Mutating a nanobody against a DUF3347 domain-containing protein

The target, a DUF3347 domain-containing protein from Bacteroidota: MKNCMKSIVVIFVFLVGLQHVNAQETVLKEVLLTTLNSVNELDLSNLKTEDLMEYNTGLTDRIYEILESDKVEKEKVEAMKILSNDTERDLTDLLGKKMHKKYVKLMEDQLKPLIKKDKTLKHLF

The starting nanobody, numbered sequentially along its chain like the target: QVQLQESGGGLVQAGGSLRLSCAASGRTSSIDIVAWFRQTPGKEREFVAAIILHNGITLYADSVKGRLTISRGNAKNTVSLQMNVLKPDDTAVYYCAAIELTGRGPYWYWGQGTQVTVSS

Predicted starting complex, target first:
């Protein structure tokens, strides 16, 4: 509980926030995708790596669909919570429990220096 | 506030190289990502390359992969763009951008740009 950052979706929301997404922010979408795919430190097979990268492309697209929607902030938070639960299940199925835990820790370490920029988001998750 | 100053532009023959530099001043510790964009007259700015400062992860547009390299510079608060095997199509004004991630959306800082002209 004190580590509400254990979800990849929640980590991303802290990076970019829930409000205004404009065309220049496509760089941030690519930053997220590239980070999620930076898994050289994990001991994944080529086939599992390819499956993960395909999943992450879809995940990144779904995150941005929510961010770019006309939903109000409360509705975006609820959609992100649902996506977070689905992602945790899907990645556990894809990677297995042990590797999923390592993957989330790696992502947290890569993004943690950026996450603590706006504490107002913590009360929503 | 963050101020950005580009340097290193100029005229070069096709196949040649240039190194652009972006120097940041002010509240530079707040910057999370540095990016290069380029623009030709009458067109929108085009993403070229970016670097995430804390971990060194880099990104490139497909049109420049293998020819351009973004890196942290040797001087404090600088980022470089090494440009190799330049083509006339690379002619543009190159802009450095700095991105501060705030949790309420990114905040962008822009330099004034530096001209790169590649002649055949």

All structures and binding effects described here were computed, and none was measured.

1. The first candidate, with L101P and G105P in CDR3, was a much poorer predicted binder than its parent, the starting design. Binder Leu101 had rested against target Leu28 and Leu114, and Gly105 had formed a backbone hydrogen bond with target Val16. Proline restricts the backbone and cannot donate a hydrogen bond, so either mutation may have disrupted the loop. No reliable complex emerged, and the parent was kept.

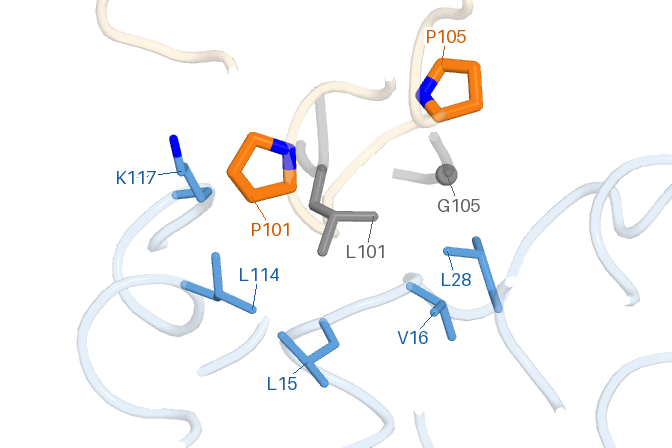
L101P and G105P laid onto the parent's pose near target Val16, Leu28 and Leu114, with old side chains gray, new ones orange and target residues blue. Only one of the repeated predictions is pictured each time, with dashes for its possible hydrogen bonds; a bond that most other predictions lack is treated as absent in the text.

2. With I57V and L59R in CDR2, predicted binding was far weaker. Binder Ile57 had only grazed the target, whereas Leu59 lay against target Glu30, Val31 and Thr34. Arginine might have paired with Glu30, but it also brought a charge to the greasy surface around Val31. The model could not place this candidate with confidence, and it was dropped.

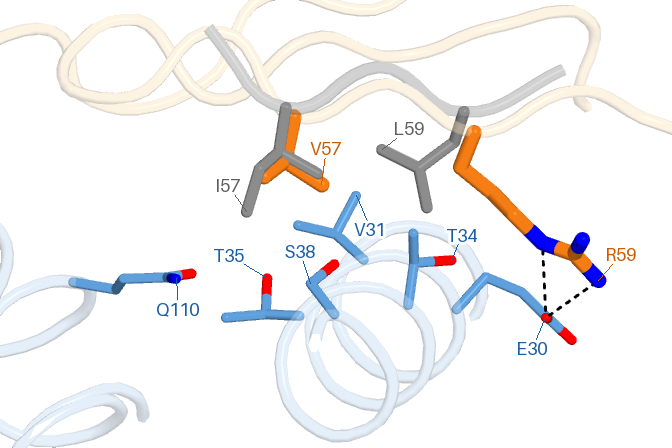
I57V and L59R with target Glu30, Val31, Thr34 and Ser38.

3. L59Y in CDR2 and G103I in CDR3 made the nanobody much less likely to bind, by the model. Tyrosine put a broad ring where binder Leu59 had fitted against target Val31 and Thr34, while isoleucine stiffened the loop at Gly103, on the fringe of the interface. With no dependable pose, the two effects could not be separated, and the parent stood.

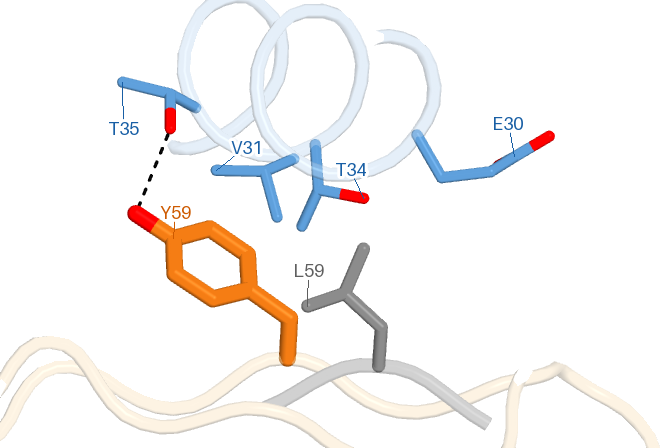
L59Y beside target Glu30, Val31, Thr34 and Thr35.

4. The candidate carrying I99L and P106D, both in CDR3, outperformed the parent in silico by a wide margin. Binder Leu99 kept the isoleucine's contact with target Leu28. Pro106 had leaned on target Glu25 and Leu28, whereas Asp106 formed a salt bridge with target Lys117, despite sitting close to the like charge of Glu25. The pose shifted, giving up contacts with target Leu114 and Val16, while binder His54 gained hydrogen bonds to target Asp109 and touched Lys112. The new charge pair plausibly favored this arrangement, though neither mutation was tested alone. This candidate became the parent.

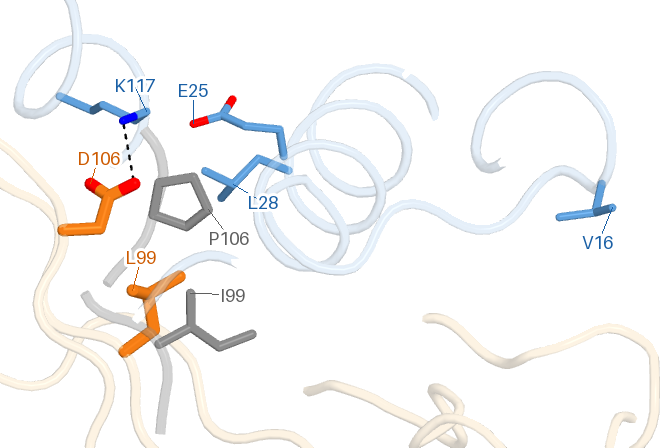
I99L and P106D with target Glu25, Leu28 and Lys117.

5. L101Q and W108V in CDR3 gave a candidate expected to be a far weaker binder. Binder Leu101 had nestled among target Leu28, Pro113 and Lys117, and Trp108 had both covered target Gln24 and hydrogen-bonded to it. A polar amide probably suited the first site poorly, and valine could supply neither the reach nor the hydrogen bond of the indole. The binding mode became uncertain, and neither mutation was kept.

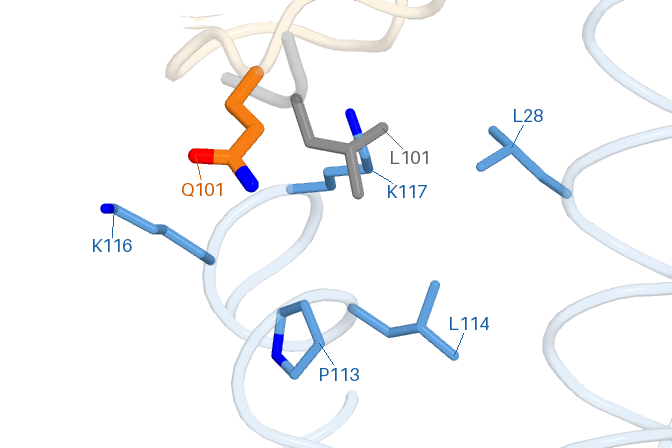
L101Q among target Leu28, Pro113, Leu114 and Lys117.

6. Combining L99W with W108L in CDR3 made a much poorer predicted binder. Binder Trp99 touched target Gln24 and Val27 instead of Leu28, and Leu108 stayed against Gln24 without the hydrogen bond. The pose moved, and binder His54 lost touch with target Lys112. A large ring at position 99 apparently could not stand in for the one removed from 108, and the parent remained.

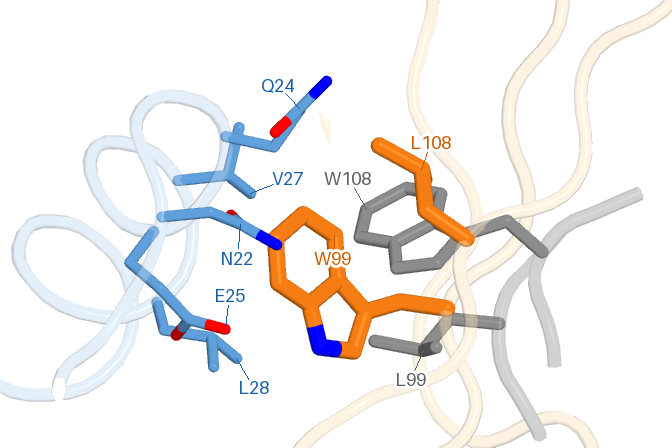
L99W and W108L with target Gln24, Val27 and Leu28.

7. L59F in CDR2, together with the reversion L99I in CDR3, left predicted binding much weaker, and the candidate was discarded. No trustworthy pose was found. Isoleucine at binder position 99 had already contacted target Leu28 in the starting design, so suspicion fell more on Phe59. Like tyrosine, it may have been the wrong shape for the surface of target Glu30, Val31 and Thr34.

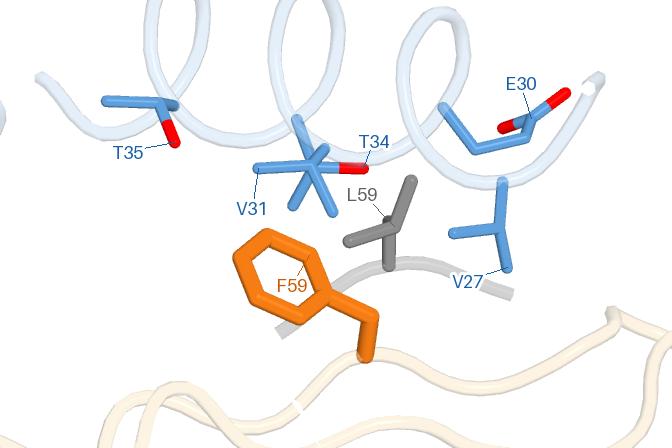
L59F beside target Val27, Glu30, Val31 and Thr34.

8. With G103E and W108G in CDR3, the candidate underperformed heavily in silico. Binder Glu103 only brushed target Lys116, Lys117 and Lys119, while Gly108 had no side chain to replace the tryptophan's hold on target Gln24. The pose shifted, and binder Ile33 came away from target Val31. Losing the indole seemed the likelier cause, and the parent was retained.

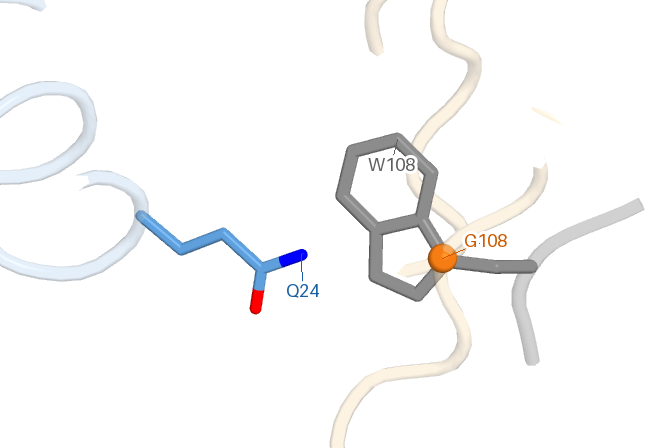
W108G next to target Gln24.

9. H54Y in CDR2 and D106S in CDR3 produced a candidate much less likely to bind, by the model. Binder His54 had hydrogen-bonded to the side chain and backbone of target Asp109 while lying against Lys112 and Pro113, a geometry the longer tyrosine was unlikely to reproduce. Serine removed the charge that paired with target Lys117. Either loss could explain why no convincing complex formed, and both mutations were dropped.

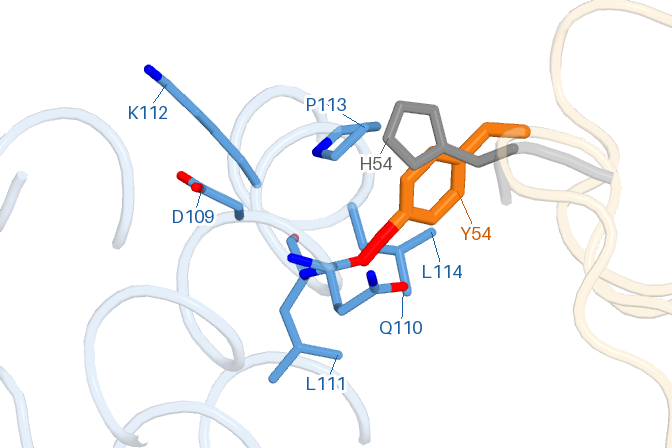
H54Y with target Asp109, Lys112 and Pro113.

10. G103E and D106E in CDR3 gave a better predicted binder. Binder Gly103 had scarcely reached the target, but Glu103 lay against target Lys119. Glu106 kept contact with target Lys117, without a clear salt bridge, and no longer sat close to target Glu25. The longer acid may have eased that repulsion, while the added negative charge suited the lysine cluster. The result also pointed to W108G as the problem in candidate 8. This became the new parent.

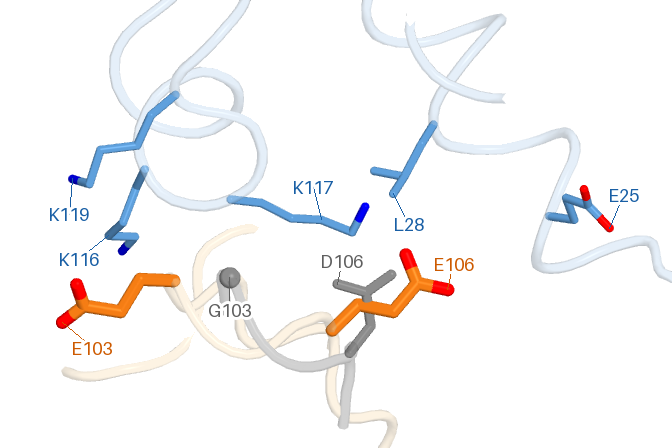
G103E and D106E with target Glu25, Lys116, Lys117 and Lys119.

11. The L99F and L101F candidate was expected to be a much weaker binder. Both of these CDR3 leucines had touched target Leu28, and binder Leu101 also met target Pro113, Leu114 and Lys117, with a backbone hydrogen bond to Lys116. Phenylalanine preserved their hydrophobicity, so crowding by the rigid rings was a plausible cause, although the pose was too uncertain to show it. The parent was unchanged.

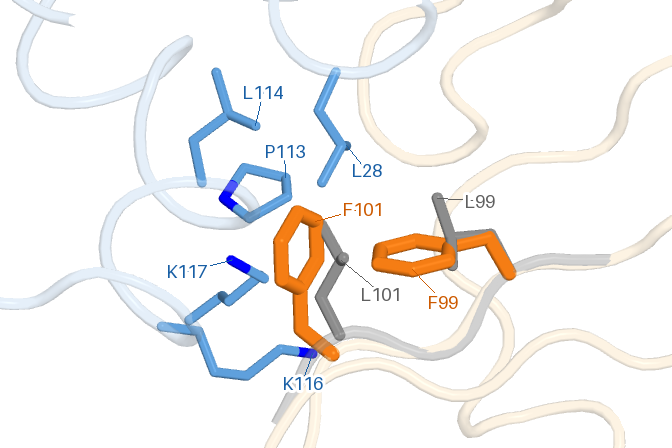
L99F and L101F laid onto the parent's pose near target Leu28, Pro113 and Leu114.

12. After I57H in CDR2 and E106A in CDR3, predicted binding was far weaker. In the parent, binder Ile57 sat snugly against target Thr35, Ser38 and Gln110. Histidine replaced its branched hydrocarbon with a flat polar ring, and alanine removed the acid beside target Lys117. The model settled on no clear arrangement, leaving the blame undivided and the parent in place.

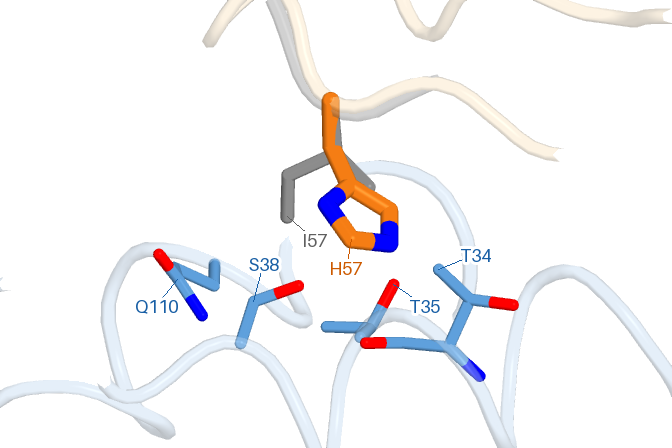
I57H laid onto the parent's pose near target Thr35, Ser38 and Gln110.

13. H54Y in CDR2, paired with E106P in CDR3, gave a much poorer predicted binder that was set aside. Tyrosine again replaced the binder histidine that hydrogen-bonded to target Asp109, and proline, though original to position 106, offered no charge to target Lys117. The complex could not be modelled reliably. Because both H54Y candidates also lost the acid, the cost of tyrosine alone stayed unknown.

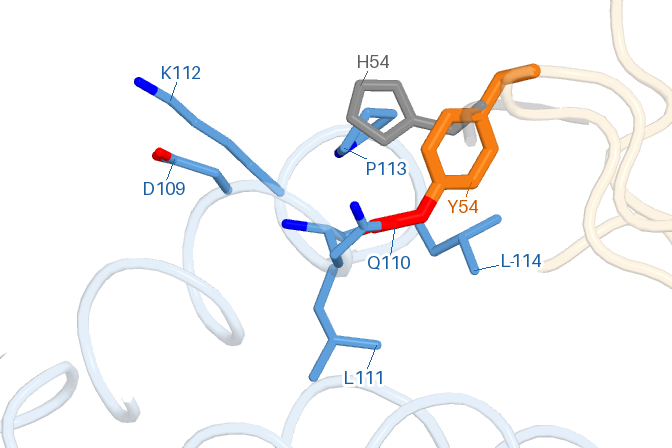
H54Y beside target Asp109, Gln110, Lys112 and Pro113.

14. The candidate with T102Y and E106Y in CDR3 underperformed markedly in silico. Binder Tyr102 made only glancing contacts, as the threonine had. Tyr106 left target Lys117 to lie against Gln19 and Leu28 and hydrogen-bond to Glu25. In the shifted pose, binder His54 lost its hydrogen bonds to target Asp109, and Ile57 left target Thr35. New contacts, including a hydrogen bond from binder Asn55 to target Gln110, apparently did not compensate, and the parent stayed.

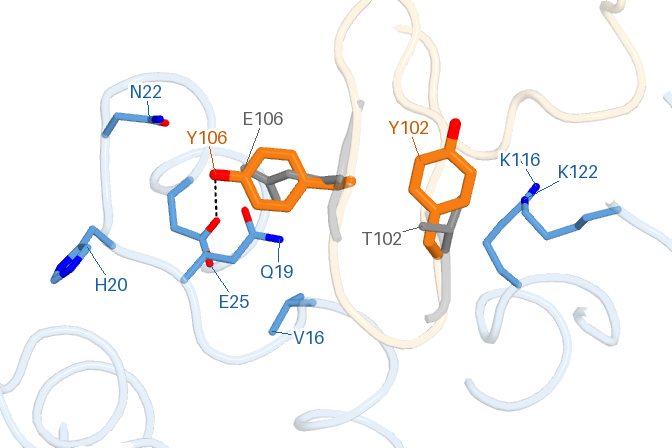
T102Y and E106Y, with the parent laid onto the new pose, near target Gln19, Glu25 and Lys116.

15. I57H and L59S in CDR2 made the nanobody far less likely to bind, by the model. Both new side chains found hydrogen bonds, binder His57 with target Ser38 and Ser59 with target Glu30. However, the leucine's contacts with target Val31 and Thr34 disappeared, as did those of binder His54 with target Asp109 through hydrogen bonding and of binder Leu101 with target Leu28. Exposed polar pairs were probably a poor trade for buried hydrocarbon, even with extra framework contacts. Neither mutation was carried forward.

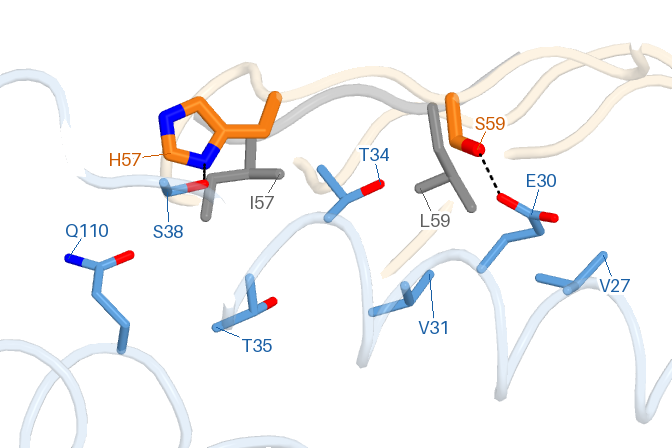
I57H and L59S with target Glu30, Val31, Thr34 and Ser38.

16. With L99I and R104E in CDR3, predicted binding was stronger. Binder Ile99 merely skimmed target Val27, where the leucine had touched Leu28, and neither Arg104 nor Glu104 held a steady contact. Nearby, binder Glu103 gained a backbone hydrogen bond with target Lys116 and Glu106 a salt bridge with Lys117, although binder Trp110 left target Gln24. The charge reversal may have helped the loop settle against the lysines, but the mutated residues' own contacts did not explain the gain. This candidate became the parent.

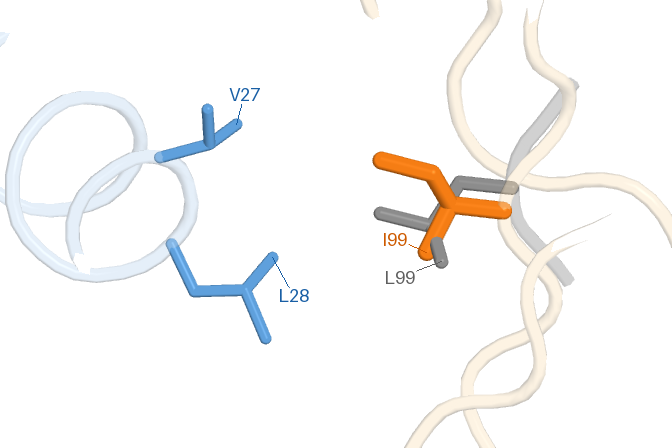
L99I next to target Val27 and Leu28.

17. S30E in CDR1 and G105Q in CDR3 left predicted binding about the same. Binder position 30 had no lasting contact before or after, and Gln105, like the glycine, only grazed target Lys117. Small rearrangements seemed to cancel, with the backbone hydrogen bond to target Lys116 passing from binder Glu103 to Leu101. The parent was kept.

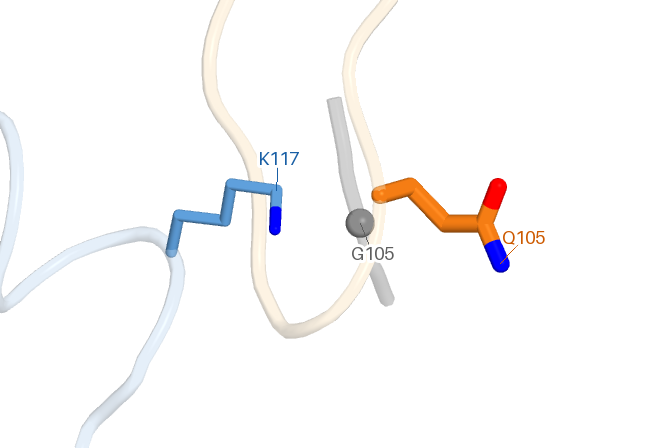
G105Q beside target Lys117.

Candidate 16 was the best design overall, a far better predicted binder than the start, with a confidently modelled interface. Position 99 had returned to isoleucine, so its net mutations were G103E, R104E and P106E.

Its sequence: QVQLQESGGGLVQAGGSLRLSCAASGRTSSIDIVAWFRQTPGKEREFVAAIILHNGITLYADSVKGRLTISRGNAKNTVSLQMNVLKPDDTAVYYCAAIELTEEGEYWYWGQGTQVTVSS

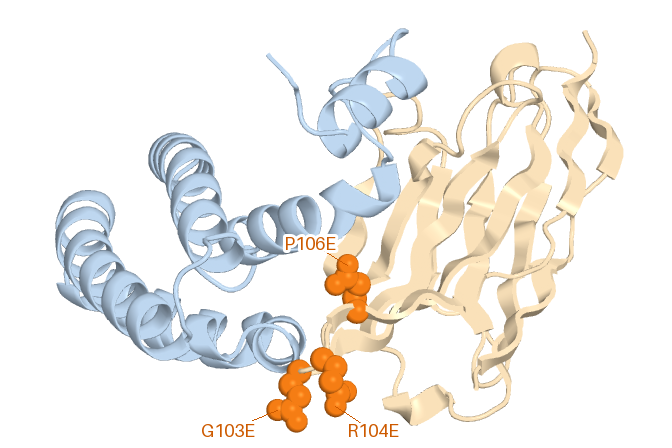
The whole final complex, with the target pale blue, the binder pale orange and the side chains that differ from the start as orange spheres.

For this target, the predictions favored a hydrophobic center with an acidic CDR3. Binder Phe37, Phe47 and Trp108 covered target Val27, with the tryptophan also meeting Gln24. Binder Ile33, Ile52 and Leu59 surrounded target Val31, Ile57 lay against target Thr35 and Ser38, and Leu101 spanned target Leu28, Pro113 and Leu114. At the edges, binder His54 hydrogen-bonded to target Asp109, while binder Asp32, Glu103 and Glu106 formed salt bridges with target Lys116, Lys119 and Lys117, respectively.

The modelled preferences were therefore for leucine at binder positions 59 and 101, isoleucine at 57, either of these at 99, histidine at 54, tryptophan at 108, and glutamate at 103, 104 and 106. They ran against aromatic rings at 59, 99 or 101, polar residues at 57, 59 or 101, smaller side chains at 108, and removal of the acid at 106. Since every candidate carried a pair of mutations, each preference at a single position remained an inference.